# Refining a minibinder against phosphoribosyl-AMP cyclohydrolase

Target, a bacterial phosphoribosyl-AMP cyclohydrolase: MPVELNFDKGDGLLPAIIQDAKTGKVLMLGFMNKEALEQTLQTGKVHFYSRTRKKLWMKGETSGHVLEVLDIYIDCDADTLLIKVNPKGPVCHEGYLSCFYRTLRKDGELTIVEEKLFQPEEVYGKGA

Starting binder, 70 residues: GLEEEDREFERFMRELERELEARLAAAGVSPDRARRFILTVLDRTRDAWYQRDGITIDELREWVRNLLRN

The predicted pose of the binder on its target:
Amino acid sequence: MPVELNFDKGDGLLPAIIQDAKTGKVLMLGFMNKEALEQTLQTGKVHFYSRTRKKLWMKGETSGHVLEVLDIYIDCDADTLLIKVNPKGPVCHEGYLSCFYRTLRKDGELTIVEEKLFQPEEVYGKGA
Amino acid sequence: GLEEEDREFERFMRELERELEARLAAAGVSPDRARRFILTVLDRTRDAWYQRDGITIDELREWVRNLLRN
């Protein structure tokens, strides 16, 4: 584990920005404790830490929609990670490619600007 | 406590899996398509459980219902 990473600033956690290496799209933000980063490096697949559940978890473990790590960048203060990945499916648990699927307009309104990639009718056909 | 919450979550996940299996079988969905769909839903549900601070099992259940509707 690099000595320079400042886990202490975030109470043992580093924010990790997840970016699609191919398109440059930012996909999500998650948090890693030391163990999550160690598992991410060891397996090549992104792991996060849930503070509320006090559990390590691998993104996409059940579906196979894992985030394969290609590069890890550290910001200038060593307190934030940028991880370039090859995503194996939609990243957002709401079904979008990216968790940043809404824009906040100047009037305070939220506008959805992405298409869902997970649809029930892709499995059932029409009728859902 | 956290251990009780984990047991409730895993019970919920097993119940959800069985419910989806029954629904998809009744709808005539092929076993392969049904399995892929179920695994995706379970994975999204697990993501929501770990990512959404403080989400309760009741809230998670409603979240899944909304996911399946859209």

The binder's second helix runs across the site. It meets the target's basic and aromatic patch around Arg53, Lys55 and Trp57, the polar loop from Lys59 to Ser63, His93, and the hydrophobic residues Phe118, Pro120 and Val123. The other two helices touch the edges.

All structures here are computed models, and all binding outcomes are predictions drawn from them. Each round makes replacements in the template, the best binder so far, and is judged against it.

## Round 1

Problem: How does binding shift, if at all, with T40Y, R46Q and W63Y?

Solution: Predicted binding holds level. Binder Tyr40 rests on target Phe118, as threonine does. Gln46 gives up the hydrogen bond to target Thr62, and Tyr63 keeps target His93 but loses its bond to Glu94. The starting design remains the template.

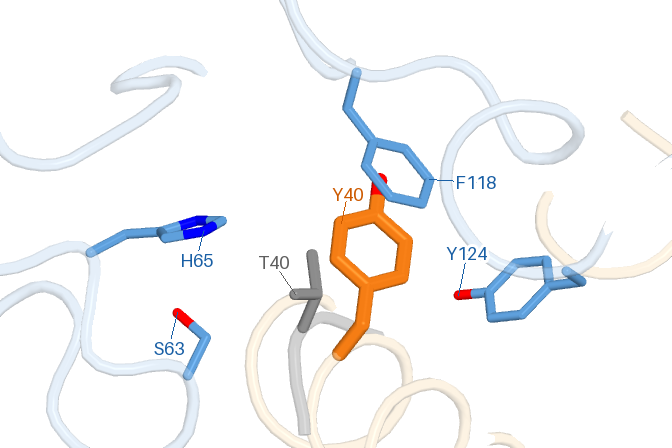
T40Y near target His65 and Phe118, with the old side chain gray, the new one orange and target residues blue. Dashes in these pictures mark polar contacts in a single prediction; the text goes by what most predictions agree on, which may be fewer bonds.

## Round 2

Problem: Do F37Q and G54E strengthen the hold on the target?

Solution: No, modelled binding stays roughly where it was, and neither is kept. Polar Gln37 leaves target Phe118, Pro120 and Val123 for Glu122. Binder position 54 only grazes the target either way, while Asp43 adds a hydrogen bond to target Thr62.

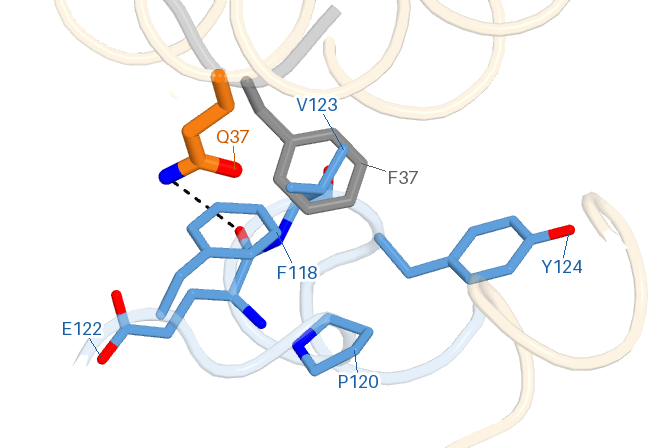
F37Q with target Phe118, Pro120, Glu122 and Val123.

## Round 3

Problem: Is the V41I, Y50Q, N70L variant better, worse or the same as the template?

Solution: Worse, by prediction, and it is dropped. No reliable bound arrangement emerges. Binder Val41 and Asn70 are marginal contacts, whereas Tyr50 lies against target Ser50, Arg53, Lys55 and Trp57. Losing that ring is the likeliest cause, though it is not tested alone.

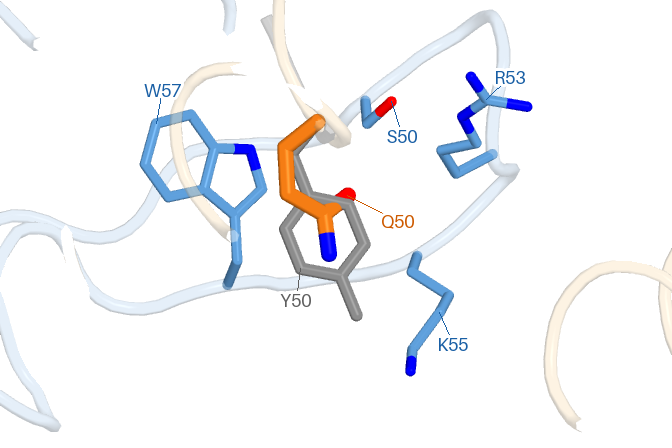
Y50Q with target Ser50, Arg53, Lys55 and Trp57.

## Round 4

Problem: Which way does binding move with F37L and L67I?

Solution: It shows no clear computed shift, so the template stands. Binder Leu37 keeps target Val123 and touches Glu122, but no longer reaches Phe118 or Pro120. Binder position 67 stays peripheral.

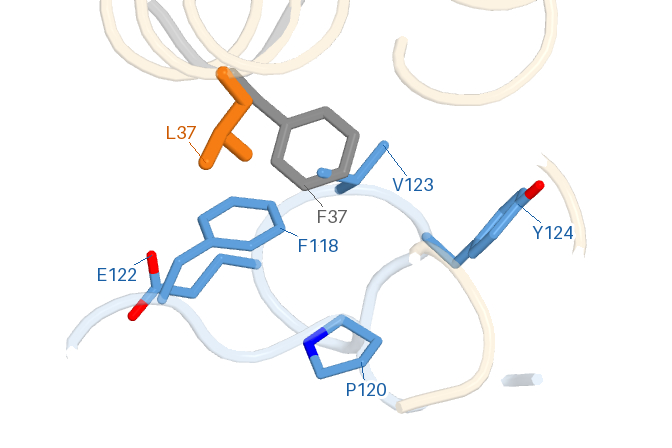
F37L with target Phe118, Pro120, Glu122 and Val123.

## Round 5

Problem: Do V29I and F37M tighten binding?

Solution: No, the prediction is about level, and both are set aside. Neither Ile29 nor Met37 makes lasting contact with the target. Three variants now suggest that the starting binder depends little on its Phe37 ring.

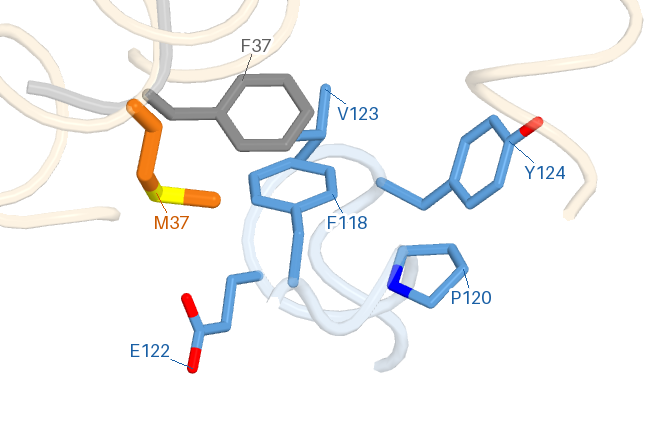
F37M with target Phe118, Pro120 and Val123.

## Round 6

Problem: How does the L39F, T40V, I55T variant compare with the template?

Solution: Its expected binding is about the same, so it is not adopted. Binder Phe39 now leans on target Thr62, and Val40 keeps target Phe118. Thr55 preserves the hydrogen bond to target Arg53, which uses the binder's backbone and so needs no particular side chain.

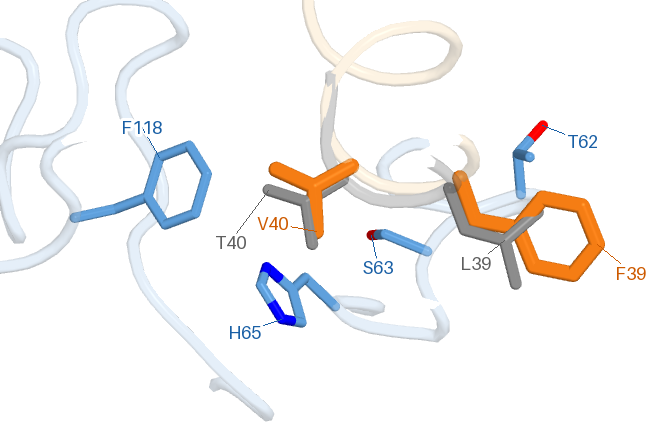
T40V and L39F with target Thr62, Ser63 and Phe118.

## Round 7

Problem: How does binding shift with L2K, R23E and D47E?

Solution: It shifts upward in the model, and this becomes the template. Unlike the arginine it replaces, binder Glu23 touches and hydrogen-bonds to target Tyr124. The longer Glu47 keeps the salt bridge to target Lys59, trades His93 for Trp57, and bonds to the Gly60 backbone. These gains may outweigh placing binder Lys2 near the like charge of target Lys55.

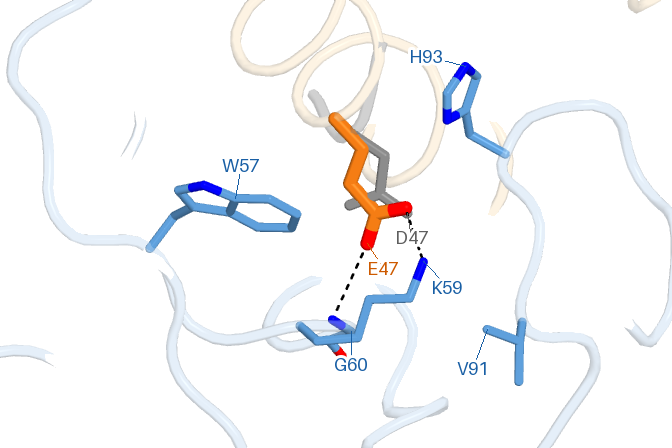
D47E with target Trp57, Lys59, Gly60 and His93.

## Round 8

Problem: Do D6N, L39D and W49F strengthen binding?

Solution: No, predicted binding gets weaker, and the variant is discarded. The template's Asp6 only brushes target Lys55, its Leu39 rests on target Thr62, and its Trp49 lies against target Arg53. With no dependable model of the new complex, contacts cannot say which replacement matters.

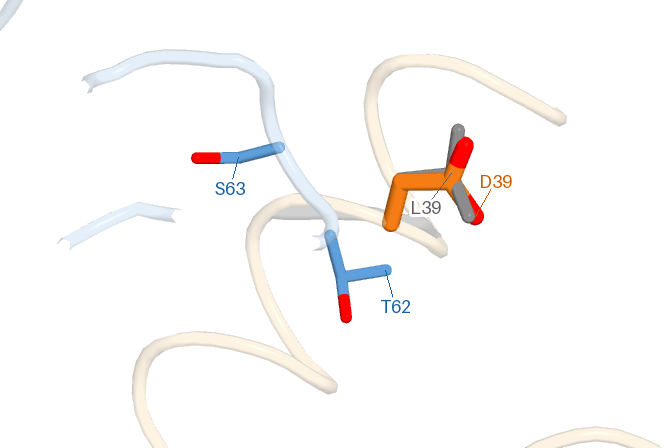
L39D with target Thr62 and Ser63.

## Round 9

Problem: Is the K2V, L39D, R44L variant better, worse or the same?

Solution: Better, as computed, and all three carry forward. Binder Val2 removes the positive charge beside target Lys55. Asp39 sits against target Thr62 and Ser63, a polar setting that suits it. Leu44 keeps target His93 and adds Phe118, offering those rings a nonpolar surface. Binder Asp43 also bonds more extensively to the Thr62–Ser63 loop. The credit cannot be divided.

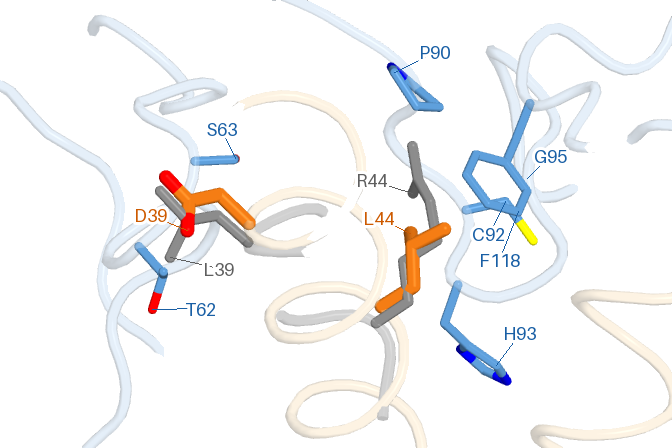
R44L and L39D with target Thr62, Ser63, His93 and Phe118.

## Round 10

Problem: What happens to binding with F37V and L67V?

Solution: It shifts sharply downward in the prediction, with no credible bound pose, and the template stays. Binder Phe37 and Leu67 both touch target Phe118 in this template, and Phe37 extends to Tyr124. Since earlier variants tolerate losing Phe37, the trouble may be shrinking both together, or valine's poor fit in helices.

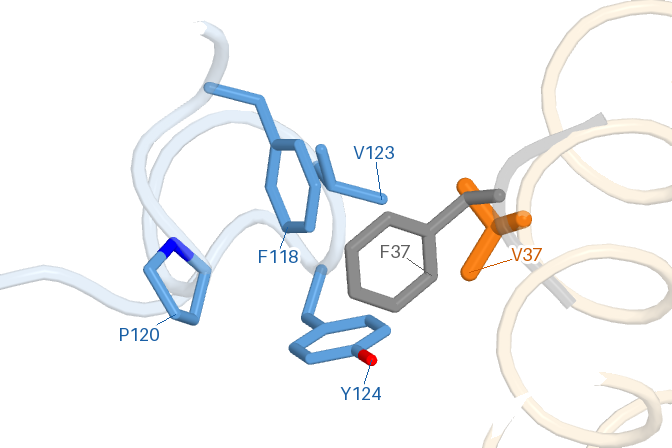
F37V with target Phe118, Pro120, Val123 and Tyr124.

## Round 11

Problem: Do L24Y and V41A improve the grip on the target?

Solution: No, modelled binding is roughly unchanged, and neither is retained. Binder Tyr24 moves from target Tyr124 to Val123 and Glu121, bonding to the latter's backbone. Ala41 still touches target Phe118. Binder Glu19 and Leu20 pick up Tyr124 while Phe37 loses Phe118 and Val123, so gains and losses may cancel.

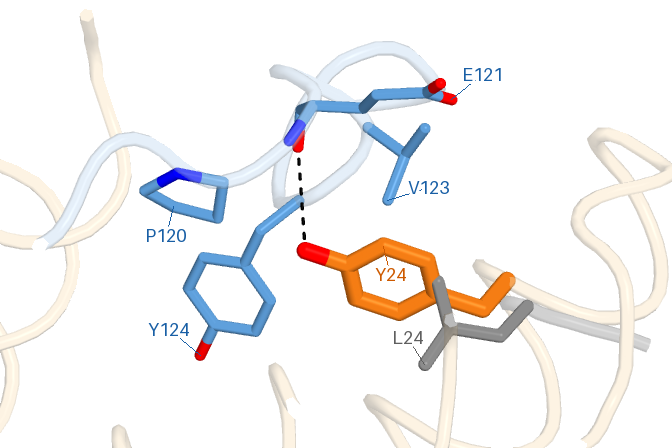
L24Y with target Glu121, Val123 and Tyr124.

## Round 12

Problem: Where does the E5F, E23G, A48E variant stand against the template?

Solution: It is predicted to be far worse and is dropped. No trustworthy complex forms, so the causes are inferred. Phe5 cannot make Glu5's salt bridge to target Arg53. Gly23 may loosen the binder's first helix, and Glu48 puts bulk and charge where alanine fits against target His93.

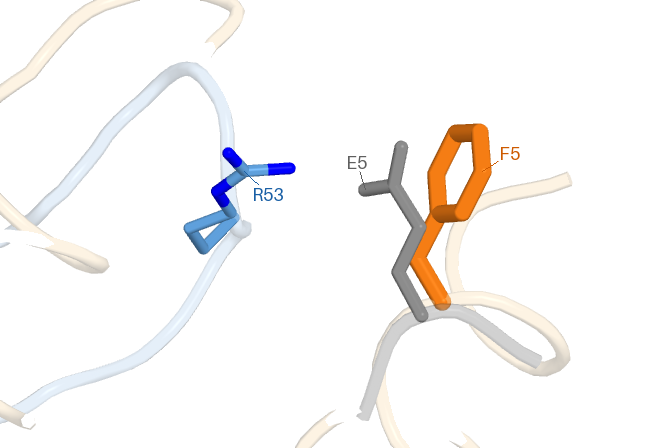
E5F with target Arg53.

## Round 13

Problem: How does binding respond to E47D and W63H?

Solution: Computed binding shifts upward, giving a new template. Binder Asp47 regains target His93 while keeping Trp57 and the Lys59 salt bridge. The smaller His63 swaps a hydrogen bond to target Glu94 for one to the His93 backbone, and binder Gln51 now bonds to target Lys59. Glutamate at 47 is part of an earlier gain, so the acid's charge may matter more than its length.

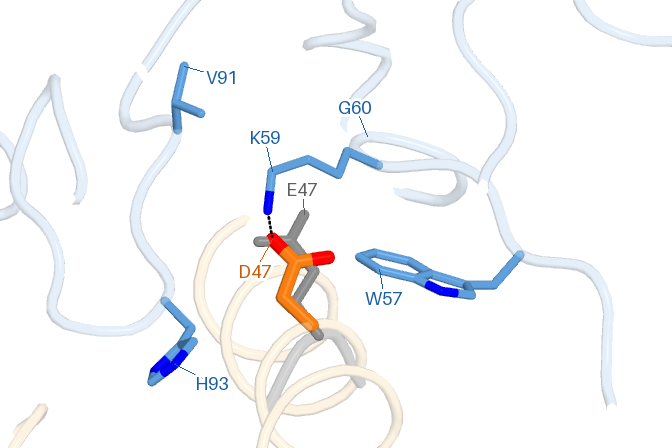
E47D with target Trp57, Lys59 and His93.

## Round 14

Problem: Do D6N and T40L strengthen binding?

Solution: Yes, they strengthen predicted binding, and both join the template. Binder Asn6 exchanges a salt bridge with target Lys55 for a hydrogen bond to the Arg53 backbone. Leu40 covers target Pro90 as well as Phe118. Tyrosine and valine at 40 reach only Phe118 in their level variants, so leucine's shape may help.

D6N and L39D have now each appeared in an improved design. That makes W49F the main suspect in round 8, although the templates differ.

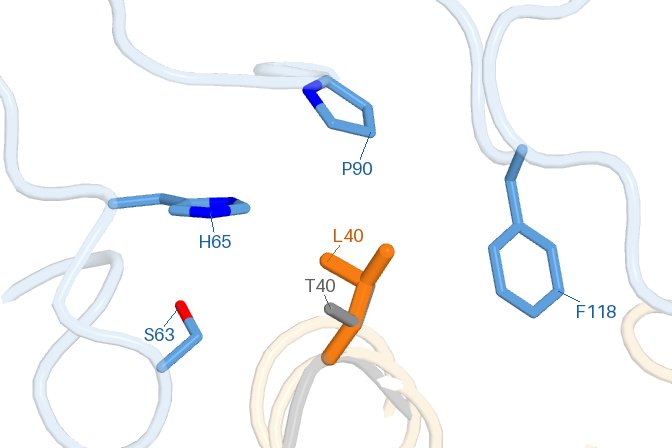
T40L with target His65, Pro90 and Phe118.

## Round 15

Problem: Is the R33Y, D47S, Q51L variant better, worse or the same?

Solution: Far worse, by prediction, so the template is unchanged. Binder Tyr33 loses Arg33's hydrogen bonds to the backbone of target Glu122 and Gly125. Ser47 reduces the salt bridge with target Lys59 to a hydrogen bond. Leu51 reaches target Met28 but cannot bond to Lys59. The added packing apparently fails to repay these polar losses.

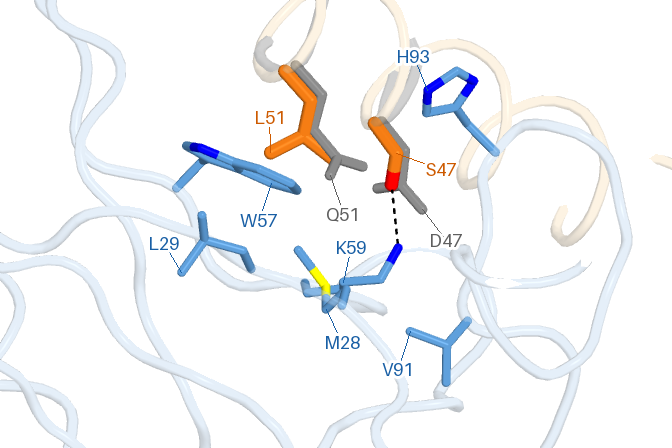
Q51L and D47S with target Met28, Trp57, Lys59 and His93.

## Round 16

Problem: How does binding shift, if at all, with D43S and Q51G?

Solution: It is expected to shift downward, and neither is kept. Of Asp43's hydrogen bonds to target Thr62 and Ser63, Ser43 retains only a link to Ser63. Gly51 gives up target Lys59 and His93 and scarcely meets Trp57. Either loss could explain the decline.

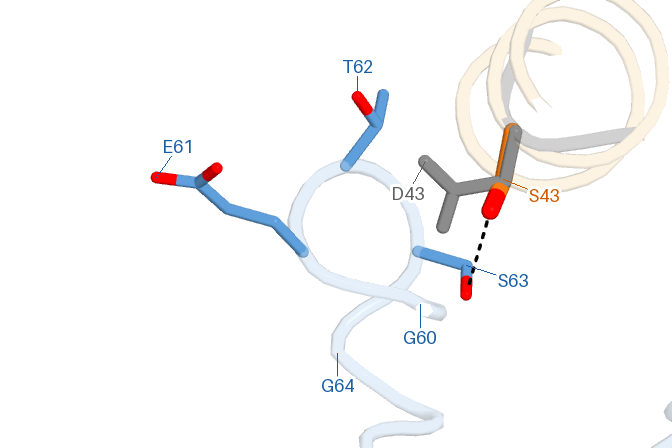
D43S with target Gly60, Thr62 and Ser63.

## What this target wants from a binder

The best design comes from round 14 and is predicted to bind far better than the start. It carries L2V, D6N, R23E, L39D, T40L, R44L and W63H.

Final binder: GVEEENREFERFMRELERELEAELAAAGVSPDRARRFIDLVLDLTRDAWYQRDGITIDELREHVRNLLRN

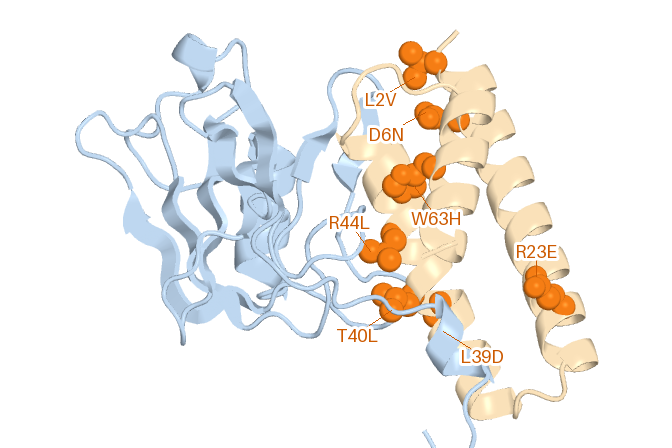
The final complex, with the target pale blue, the binder pale orange and side chains that differ from the start as orange spheres.

Because replacements come in groups, these preferences are inferences. Along the binder's second helix, the predictions favor Asp43 for the target's Thr62–Ser63 loop, and an acid at 47 with Gln51 for target Lys59. They favor large aromatics at binder 49 and 50 against the target's Arg53 patch. Around target Phe118 they favor nonpolar cover from leucines at 40, 44 and 67, alongside Phe37.

At the edges, the favored pairings are binder Glu5 and Asn6 with target Arg53, Glu23 with target Tyr124, Arg33 with the backbone near target Glu122, and His63 and a small residue at 48 with target His93.

The predictions argue against stripping the polar groups from binder 43, 47 and 51, shrinking 37 and 67 together, or putting glycine within the helices. Extra hydrophobic contact is a poor trade when it costs the bonds to target Lys59.